Antibody variants against the sulfur carrier protein ThiS

The target is ThiS from Gammaproteobacteria: MEVLVNGETKQVSSDTLQSLLKELAFEGDFAVAVNSEFVPRSLYAEQAIQSGDQIDVLSPIAGG

The starting binder is an antibody Fv: VH: EVQLVESGAEVKKPGSSVKVSCKASGYTSGISVIHWVRQAPGQGLEWMGGIIFQIETQYYAQKFQGRVTITADESTSTAYMELSSLRSEDTAVYYCARFEFPLSYALDVWGQGTTVTVSS VL: QSALTQPASVSGSLGQSVTISCTGTSSDIGGNGYISWYQQHPGKAPNLMIYETTRQSGVSNRFSGSKSGNTASLTISGLQAEDEADYYCSSLDSNGVAVFGGGTKLTVL

Co-folded model of the target and the binder:
């Protein structure tokens, strides 16, 4: 499926936020929103991901 | 409406430390990210670092790495910036400012500024 | 960390328009960073005017922002005396890294 991550189109196979973050190799502490709504870490496994979803990840200084 | 209120002005000697507080008040429904920005007399704005308030994850501008410590106390809605090994060049107004993730990546609320004077 | 380049000063007459440029790299402006414009009057904290191209609440429609390539621009039309201030562009990215331009002093003649 195709989603937007930080404004960039990505092809992904994951259908939950938890698996999506693992597929895209996000590590450490970060904040995540789906369609402009913040998702706490405790709910990542329950958050469904659908084609066309907008994912925002604020990931401090861990990467370039 | 959200407000940021900073602690009062400080006069410090070289080699000491200063800790500035930034208390948030008013309603916020999102994730607050607090940044610290300083401005020396007659100079521009200089970013020092920030903290994602709700997860207490801090990050620093490379220039300040090792001298600045940014922390937060969510129970009191207060962020802190401590700058150590002060020099006369650290004389500046220190602002806290915030953005609300993921609504925007713009500093839409600013504290009033804390004047820190470092003199021998 | 990248730097954003602004002219040190600009001037314009009452009622005219001025444009303040802010130039960086593709990691700052051209798609990786979120651009903001701040107004600062003497002795006061900066005030957010524009986020990307969106005016903030209470900001006059005389202020507009645009982006093209690696350059962001702030345009102020119908210049008024109270527009005389310092203006800063800033870029903030998804890593939380912020950078400010050097600032532009606007003089209204």
């Amino acid at each position: 499926m195709e989603v937007l991550v930080n404004g960039e189109t990505k092809q992904v196979s994951s259908d939950t936020l938890q698996s999506l973050l693992k597929e895209l190799a996000f590590e450490g502490d970060f904040a995540v929103a789906v369609n402009s709504e913040f998702v706490p870490r405790s709910l990542y496994a329950e958050q469904a991901i659908q084609s066309g979803d907008q994912i925002d990840v604020l990931s401090p200084i861990a990467g370039g | 409406e959200v407000q940021l209120v900073e602690s009062g002005a400080e006069v410090k000697k070289p080699g000491s430390s200063v800790k500035v507080s930034c208390k948030a008040s008013g309603y916020t429904s999102g994730i607050s990210v607090i940044h610290w920005v300083r401005q020396a007399p007659g100079q521009g704005l200089e970013w020092m670092g920030g903290i994602i308030f709700q997860i207490e994850t801090q990050y620093y501008a490379q220039k300040f790495q090792g001298r600045v410590t940014i922390t937060a106390d969510e129970s009191t809605s207060t962020a802190y910036m401590e700058l150590s090994s002060l020099r006369s060049e650290d004389t500046a107004v220190y602002y806290c400012a915030r953005f609300e993730f993921p609504l925007s990546y713009a500093l839409d609320v600013w504290g009033q500024g804390t004047t820190v004077t470092v003199s021998s | 960390q990248s730097a954003l380049t602004q002219p040190a000063s600009v001037s314009g007459s009452l009622g005219q328009s001025v444009t303040i440029s802010c130039t960086g790299t593709s990691s700052d402006i051209g798609g990786n960073g979120y651009i903001s414009w701040y107004q600062q009057h003497p002795g006061k904290a900066p005030n957010l005017m524009i986020y990307e191209t969106t005016r903030q609440s209470g900001v006059s429609n005389r202020f507009s922002g645009s982006k093209s390539g690696n350059t962001a621009s702030l345009t102020i039309s119908g210049l008024q005396a109270e527009d005389e201030a310092d203006y800063y562009c800033s870029s903030l990215d998804s890593n939380g890294v912020a950078v400010f331009g050097g600032g532009t002093k606007l003089t209204v003649l």

The site on ThiS spans the strand residues Ala31 to Ala33 and Asp56 to Leu58, with loop residues including Asp29, Phe30, Ser36, Phe38 and Pro60. Numbering runs sequentially along each chain, not by an antibody scheme. All structures and outcomes here are computed, and none is measured in a laboratory.

Trial 1 changes heavy-chain Thr57 to Ala, light-chain Gly33 to Asn and light-chain Ser94 to Lys. The threonine rests against target Asp29 and Pro60, the glycine has no stable contact, and the serine shares a backbone hydrogen bond with target Ser59. What would happen to binding?

Prediction: It would likely improve, and this variant becomes the current lead. Ala57 keeps only target Pro60, Asn33 stays out of contact, and Lys94 grazes target Leu58. The binder shifts, and heavy-chain Ser29 gains a backbone hydrogen bond with target Phe38. No single substitution can take the credit.

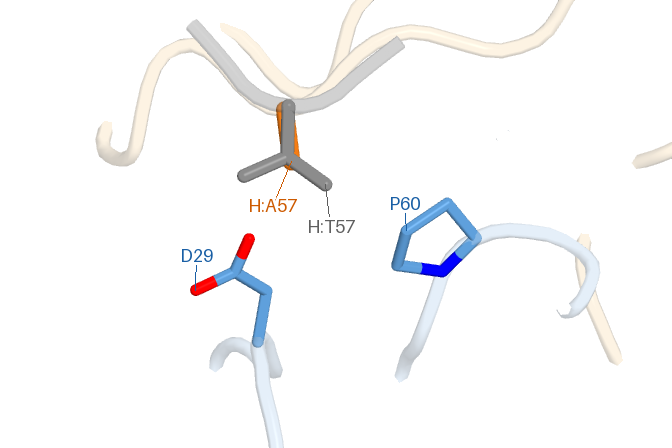
Heavy-chain Thr57 (gray) to Ala (orange), with target Asp29 and Pro60 in blue. Only one of the repeated predictions is pictured each time, with dashes for its possible hydrogen bonds; the text counts only contacts that most of the models share.

Trial 2 changes heavy-chain Pro102, which sits against target Ser36 and Asp56, to His. Does this weaken binding?

Prediction: Yes, greatly. The histidine hydrogen-bonds to target Gln54 and Asp56, but heavy-chain Ile31 leaves target Phe38. Proline's rigidity may matter more to CDR-H3 than added polar bonds.

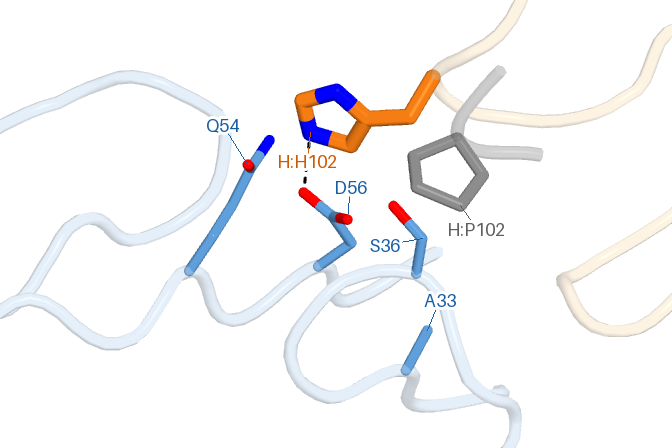
Heavy-chain Pro102 to His, with target Ser36, Gln54 and Asp56.

Trial 3 changes heavy-chain Gly30, which skims target Ser36 and Phe38, to Asn. Is the effect on affinity positive, negative or null?

Prediction: Negative. Asparagine makes the same faint contacts, so they do not explain the loss.

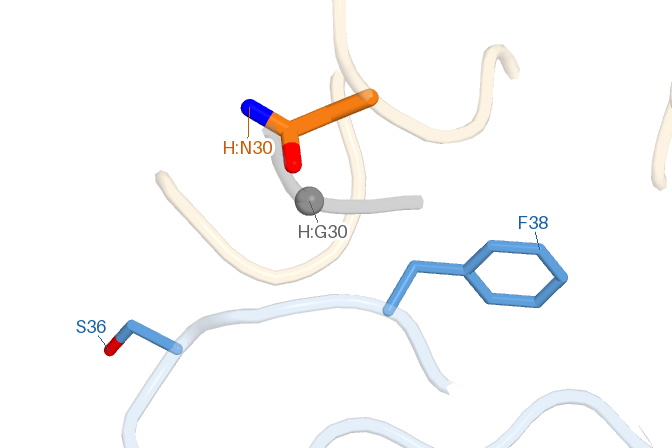
Heavy-chain Gly30 to Asn, with target Ser36 and Phe38.

Trial 4 changes the same heavy-chain Gly30 to Arg. Is there any binding benefit?

Prediction: No benefit, no harm. Arginine also only skims target Ser36 and Phe38, which suggests that size alone is not asparagine's problem.

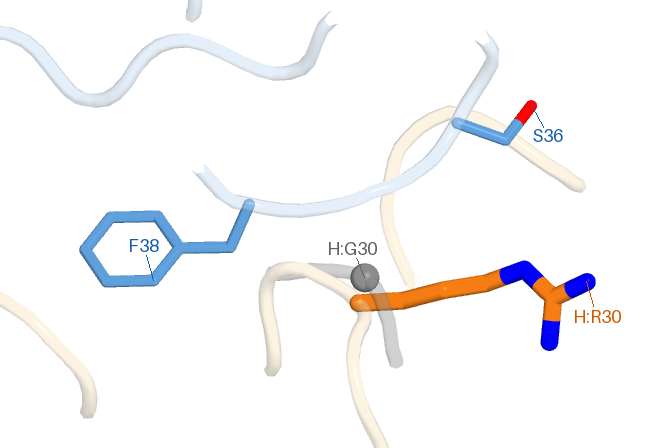
Heavy-chain Gly30 to Arg, with target Ser36 and Phe38.

For trial 5, suppose heavy-chain Pro102, beside target Ser36 and Asp56, changes to Ser. What would happen to binding?

Prediction: It would probably weaken sharply. Serine keeps target Ser36 but loses Asp56, and heavy-chain Ile31 again leaves target Phe38. Small and large replacements both suffer, consistent with proline shaping the loop.

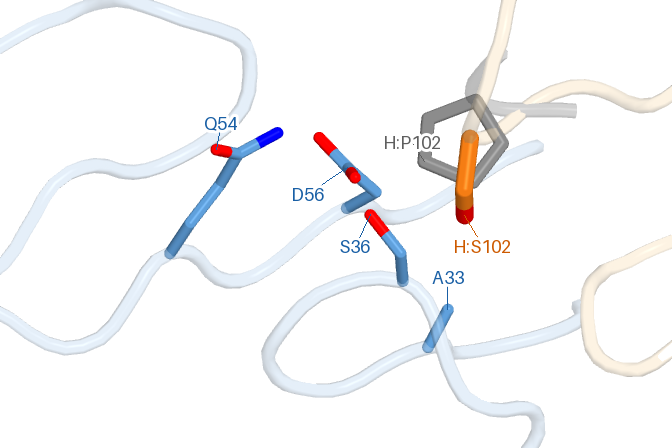
Heavy-chain Pro102 to Ser, with target Ser36 and Asp56.

Trial 6 changes heavy-chain Ser104, which has no lasting target contact, to Pro. Does this weaken binding?

Prediction: Yes, it does. Proline makes no lasting contact either. Light-chain Asn95 gains a hydrogen bond to the backbone of target Ser59, but heavy-chain Ile31 loses target Phe38. The cost may come indirectly, through the shape of CDR-H3.

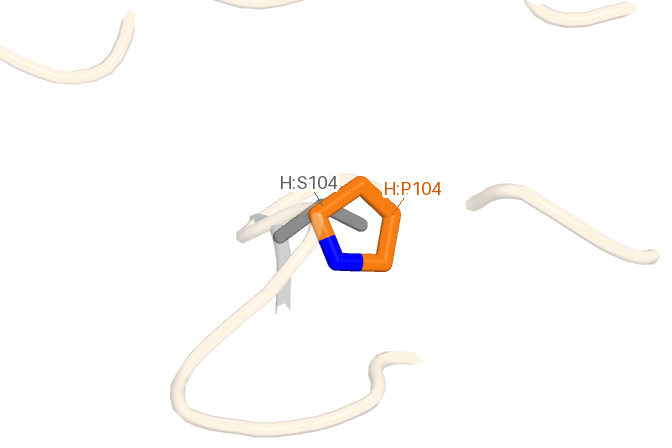
Heavy-chain Ser104 to Pro, with no target residue near enough to draw.

Trial 7 changes light-chain Lys94, which grazes target Leu58, to Arg. Is the effect on affinity positive, negative or null?

Prediction: Null. Arginine brushes target Asn6 and Leu58 and keeps the positive charge, probably too little change to matter.

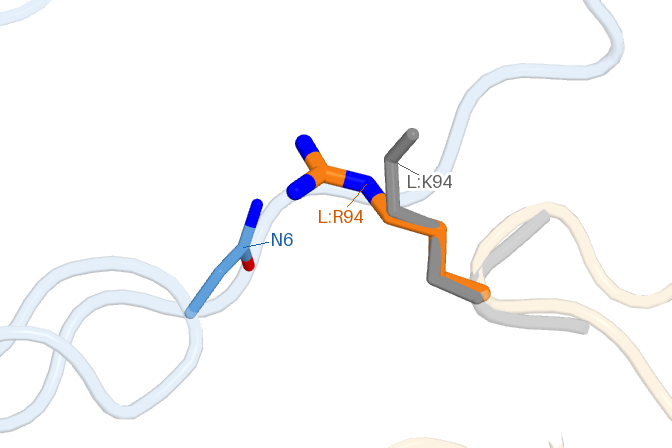
Light-chain Lys94 to Arg, with target Asn6.

Trial 8 changes heavy-chain Phe101, which lies along target Asp56, Val57 and Leu58, to Met. Is there any binding benefit?

Prediction: None. It is a liability. Methionine loses target Val57, and heavy-chain Ile31 trades target Phe38 for Leu58. Gains elsewhere, including a salt bridge from light-chain Lys94 to target Glu8, do not compensate. A flat ring probably covers this strand better than a flexible chain.

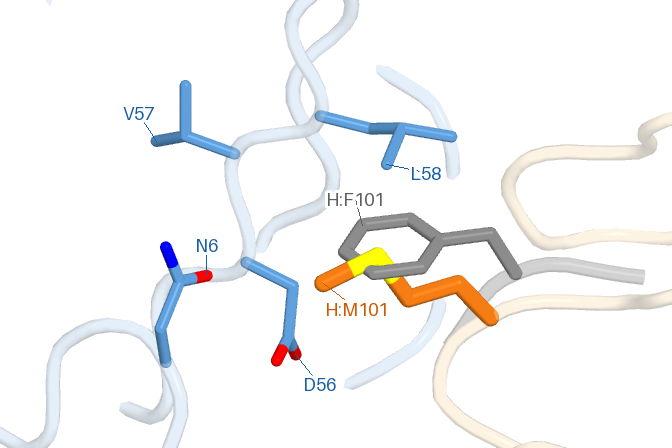
Heavy-chain Phe101 to Met, with target Asp56, Val57 and Leu58.

For trial 9, suppose heavy-chain Ile31, nestled against target Ala31, Val32 and Phe38, changes to Arg. What would happen to binding?

Prediction: It would probably weaken. Arginine exchanges those contacts for a salt bridge with target Glu37. The binder shifts, and heavy-chain Ser29 loses its backbone bond. A charge pair seems a poor replacement for this nonpolar fit.

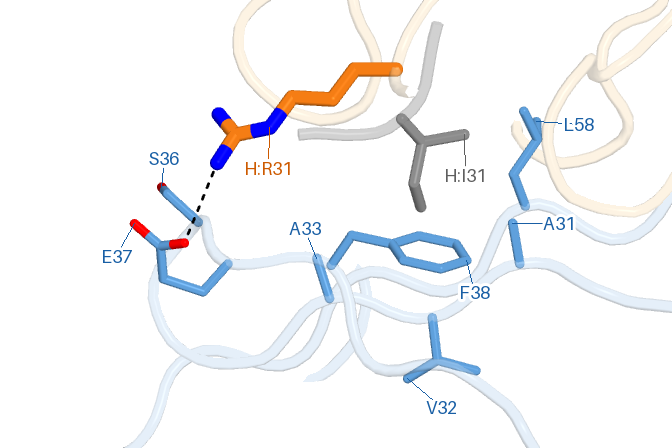
Heavy-chain Ile31 to Arg, with target Ala31, Val32, Glu37 and Phe38.

Trial 10 changes heavy-chain Ala57, which touches target Pro60, to Leu. Does this weaken binding?

Prediction: No, it strengthens it, and the substitution joins the current lead. Leucine reaches target Asp29 as well as Pro60, and heavy-chain Ile55 gains target Phe38. The longer side chain probably fills space that alanine leaves open.

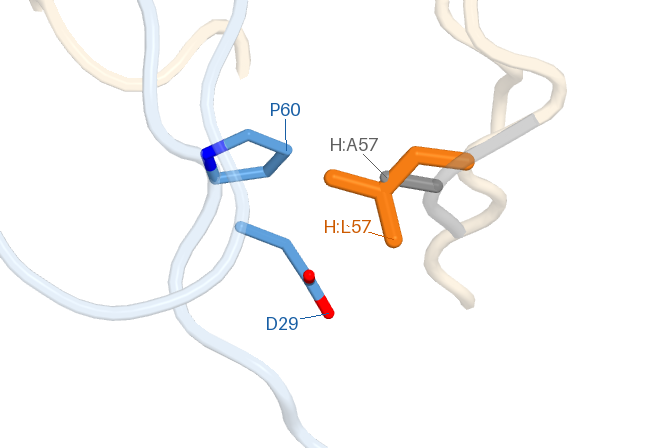
Heavy-chain Ala57 to Leu, with target Asp29 and Pro60.

Trial 11 changes light-chain Val97, which has no consistent target contact, to Ile. Is the effect on affinity positive, negative or null?

Prediction: Null. Isoleucine just reaches target Pro60, apparently too lightly to help.

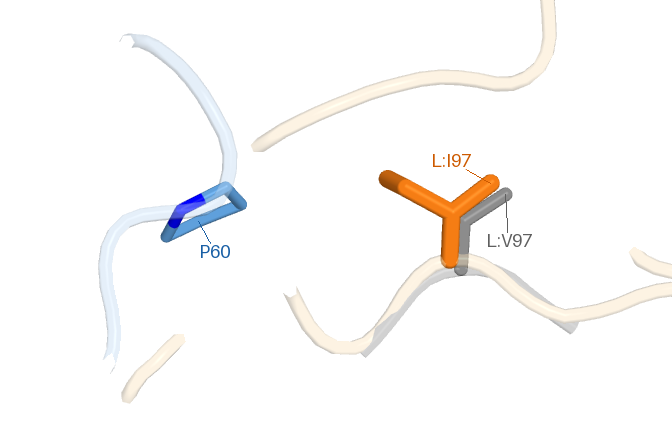
Light-chain Val97 to Ile, with target Pro60.

Trial 12 changes heavy-chain Ser29 to Tyr, Ile31 to Tyr and Ile55 to Leu. The serine bonds to the backbone of target Phe38, Ile31 covers target Ala31, Val32, Ala33 and Phe38, and Ile55 meets target Phe30, Ala31 and Phe38. Is there any binding benefit?

Prediction: None. The set is a serious liability. The binder shifts, Tyr29 loses contact, Tyr31 keeps only target Phe38, and Leu55 keeps only target Ala31. The new shapes may fit this patch poorly, but their effects cannot be separated.

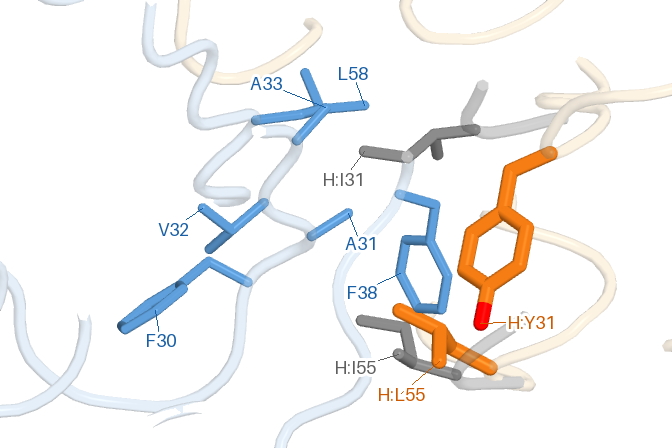
Heavy-chain Ile31 to Tyr and Ile55 to Leu, with target Phe30, Ala31, Val32, Ala33 and Phe38.

For trial 13, suppose light-chain Gly96, in glancing contact with target Leu58, changes to Leu. What would happen to binding?

Prediction: It would likely improve, and the current lead takes this substitution. Leucine settles against target Leu58 and Pro60, while heavy-chain Ile52 gives up that proline. The gain plausibly comes from burying nonpolar surface that glycine cannot cover.

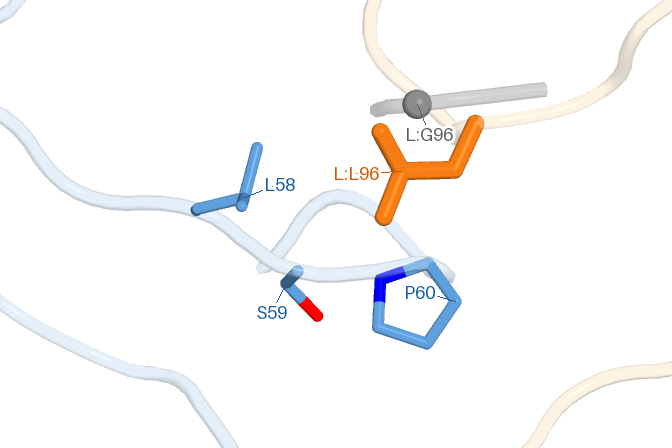
Light-chain Gly96 to Leu, with target Leu58, Ser59 and Pro60.

Trial 14 changes light-chain Asn95, which lightly brushes target Ser59, Pro60 and Ile61, to Leu. Does this weaken binding?

Prediction: No, binding looks unaffected. Leucine lies against target Pro60 and Ile61 and forms a backbone hydrogen bond with the latter. The added contacts leave the flat result unexplained.

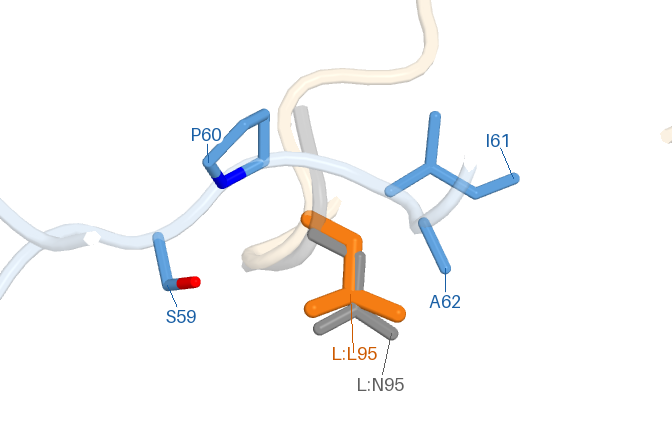
Light-chain Asn95 to Leu, with target Ser59, Pro60 and Ile61.

Trial 15 changes heavy-chain Ser29 to Lys, Ile52 to Gln and Gln54 to Met. The serine bonds to the backbone of target Phe38, the isoleucine touches target Leu58, and the glutamine leans on target Phe38. Is the effect on affinity positive, negative or null?

Prediction: Strongly negative. The binder cannot be placed reliably on the target, so no new contacts can be described and no one substitution blamed.

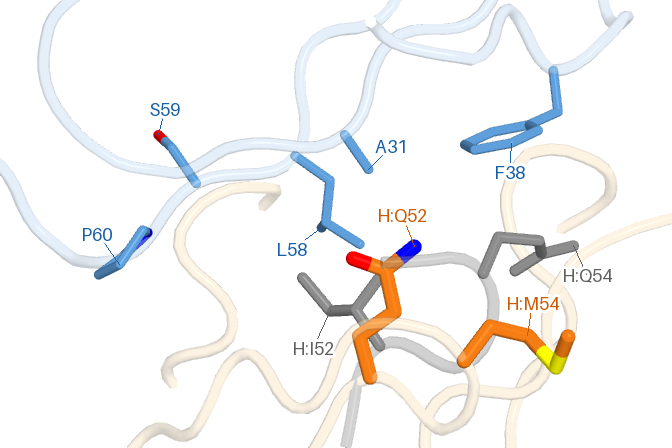
Heavy-chain Ile52 to Gln and Gln54 to Met, with target Phe38 and Leu58.

Trial 16 changes heavy-chain Phe101, still spanning target Asp56, Val57 and Leu58, to Leu. Is there any binding benefit?

Prediction: None. It is a major liability. Leucine holds only target Leu58, and heavy-chain Ile31 again trades target Phe38 for Leu58. As with methionine, being nonpolar seems insufficient without the ring's breadth.

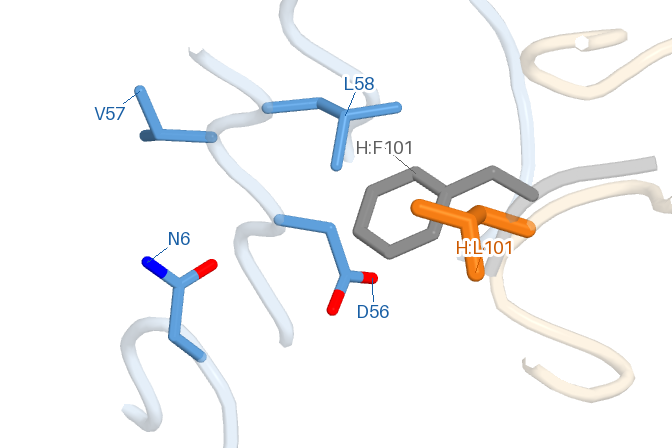
Heavy-chain Phe101 to Leu, with target Asp56, Val57 and Leu58.

For trial 17, suppose heavy-chain Ile52, resting on target Leu58, changes to Met. What would happen to binding?

Prediction: It would probably weaken greatly. Methionine touches target Leu58 and Pro60, and heavy-chain Phe101 gains target Ala31, Val32 and Ala33. However, heavy-chain Ile31 loses target Ala31 and Val32, and heavy-chain Ser29 loses its backbone bond. Compact, branched isoleucine may help keep neighbouring CDR-H1 seated.

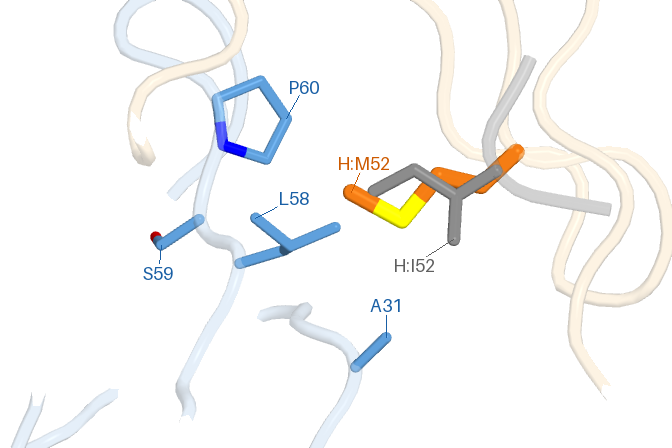
Heavy-chain Ile52 to Met, with target Ala31, Leu58 and Pro60.

The best design overall comes from trial 13: VH: EVQLVESGAEVKKPGSSVKVSCKASGYTSGISVIHWVRQAPGQGLEWMGGIIFQIELQYYAQKFQGRVTITADESTSTAYMELSSLRSEDTAVYYCARFEFPLSYALDVWGQGTTVTVSS VL: QSALTQPASVSGSLGQSVTISCTGTSSDIGGNNYISWYQQHPGKAPNLMIYETTRQSGVSNRFSGSKSGNTASLTISGLQAEDEADYYCSSLDKNLVAVFGGGTKLTVL

It differs from the start by heavy-chain Thr57 to Leu and light-chain Gly33 to Asn, Ser94 to Lys and Gly96 to Leu. Its interface is modelled with confidence, and its predicted binding is far better than the start's.

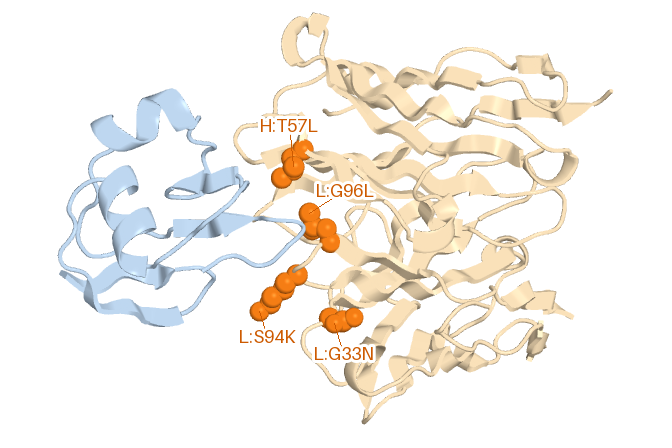
The final complex, with the target pale blue, the binder pale orange and side chains that differ from the start as orange spheres.

Against ThiS, the predictions favor closely fitted nonpolar side chains on two patches. Around target Asp56 to Pro60, they favor an aromatic ring at heavy-chain 101, proline at heavy-chain 102, isoleucine at heavy-chain 52, and leucines at heavy-chain 57 and light-chain 96. Around target Ala31 and Phe38, they favor keeping heavy-chain Ile31, whose contacts erode in many variants predicted to be weaker. Heavy-chain Ile55 and the backbone bond from heavy-chain Ser29 also appear useful, though neither residue is changed alone.

Light-chain 94, 95 and 97 tolerate the single substitutions tried, without predicted gain. The predictions disfavor asparagine at heavy-chain 30, proline at heavy-chain 104, and giving up a snug fit for a hydrogen bond or salt bridge. At heavy-chain 52 and 101, even the other nonpolar side chains tried are expected to cost binding.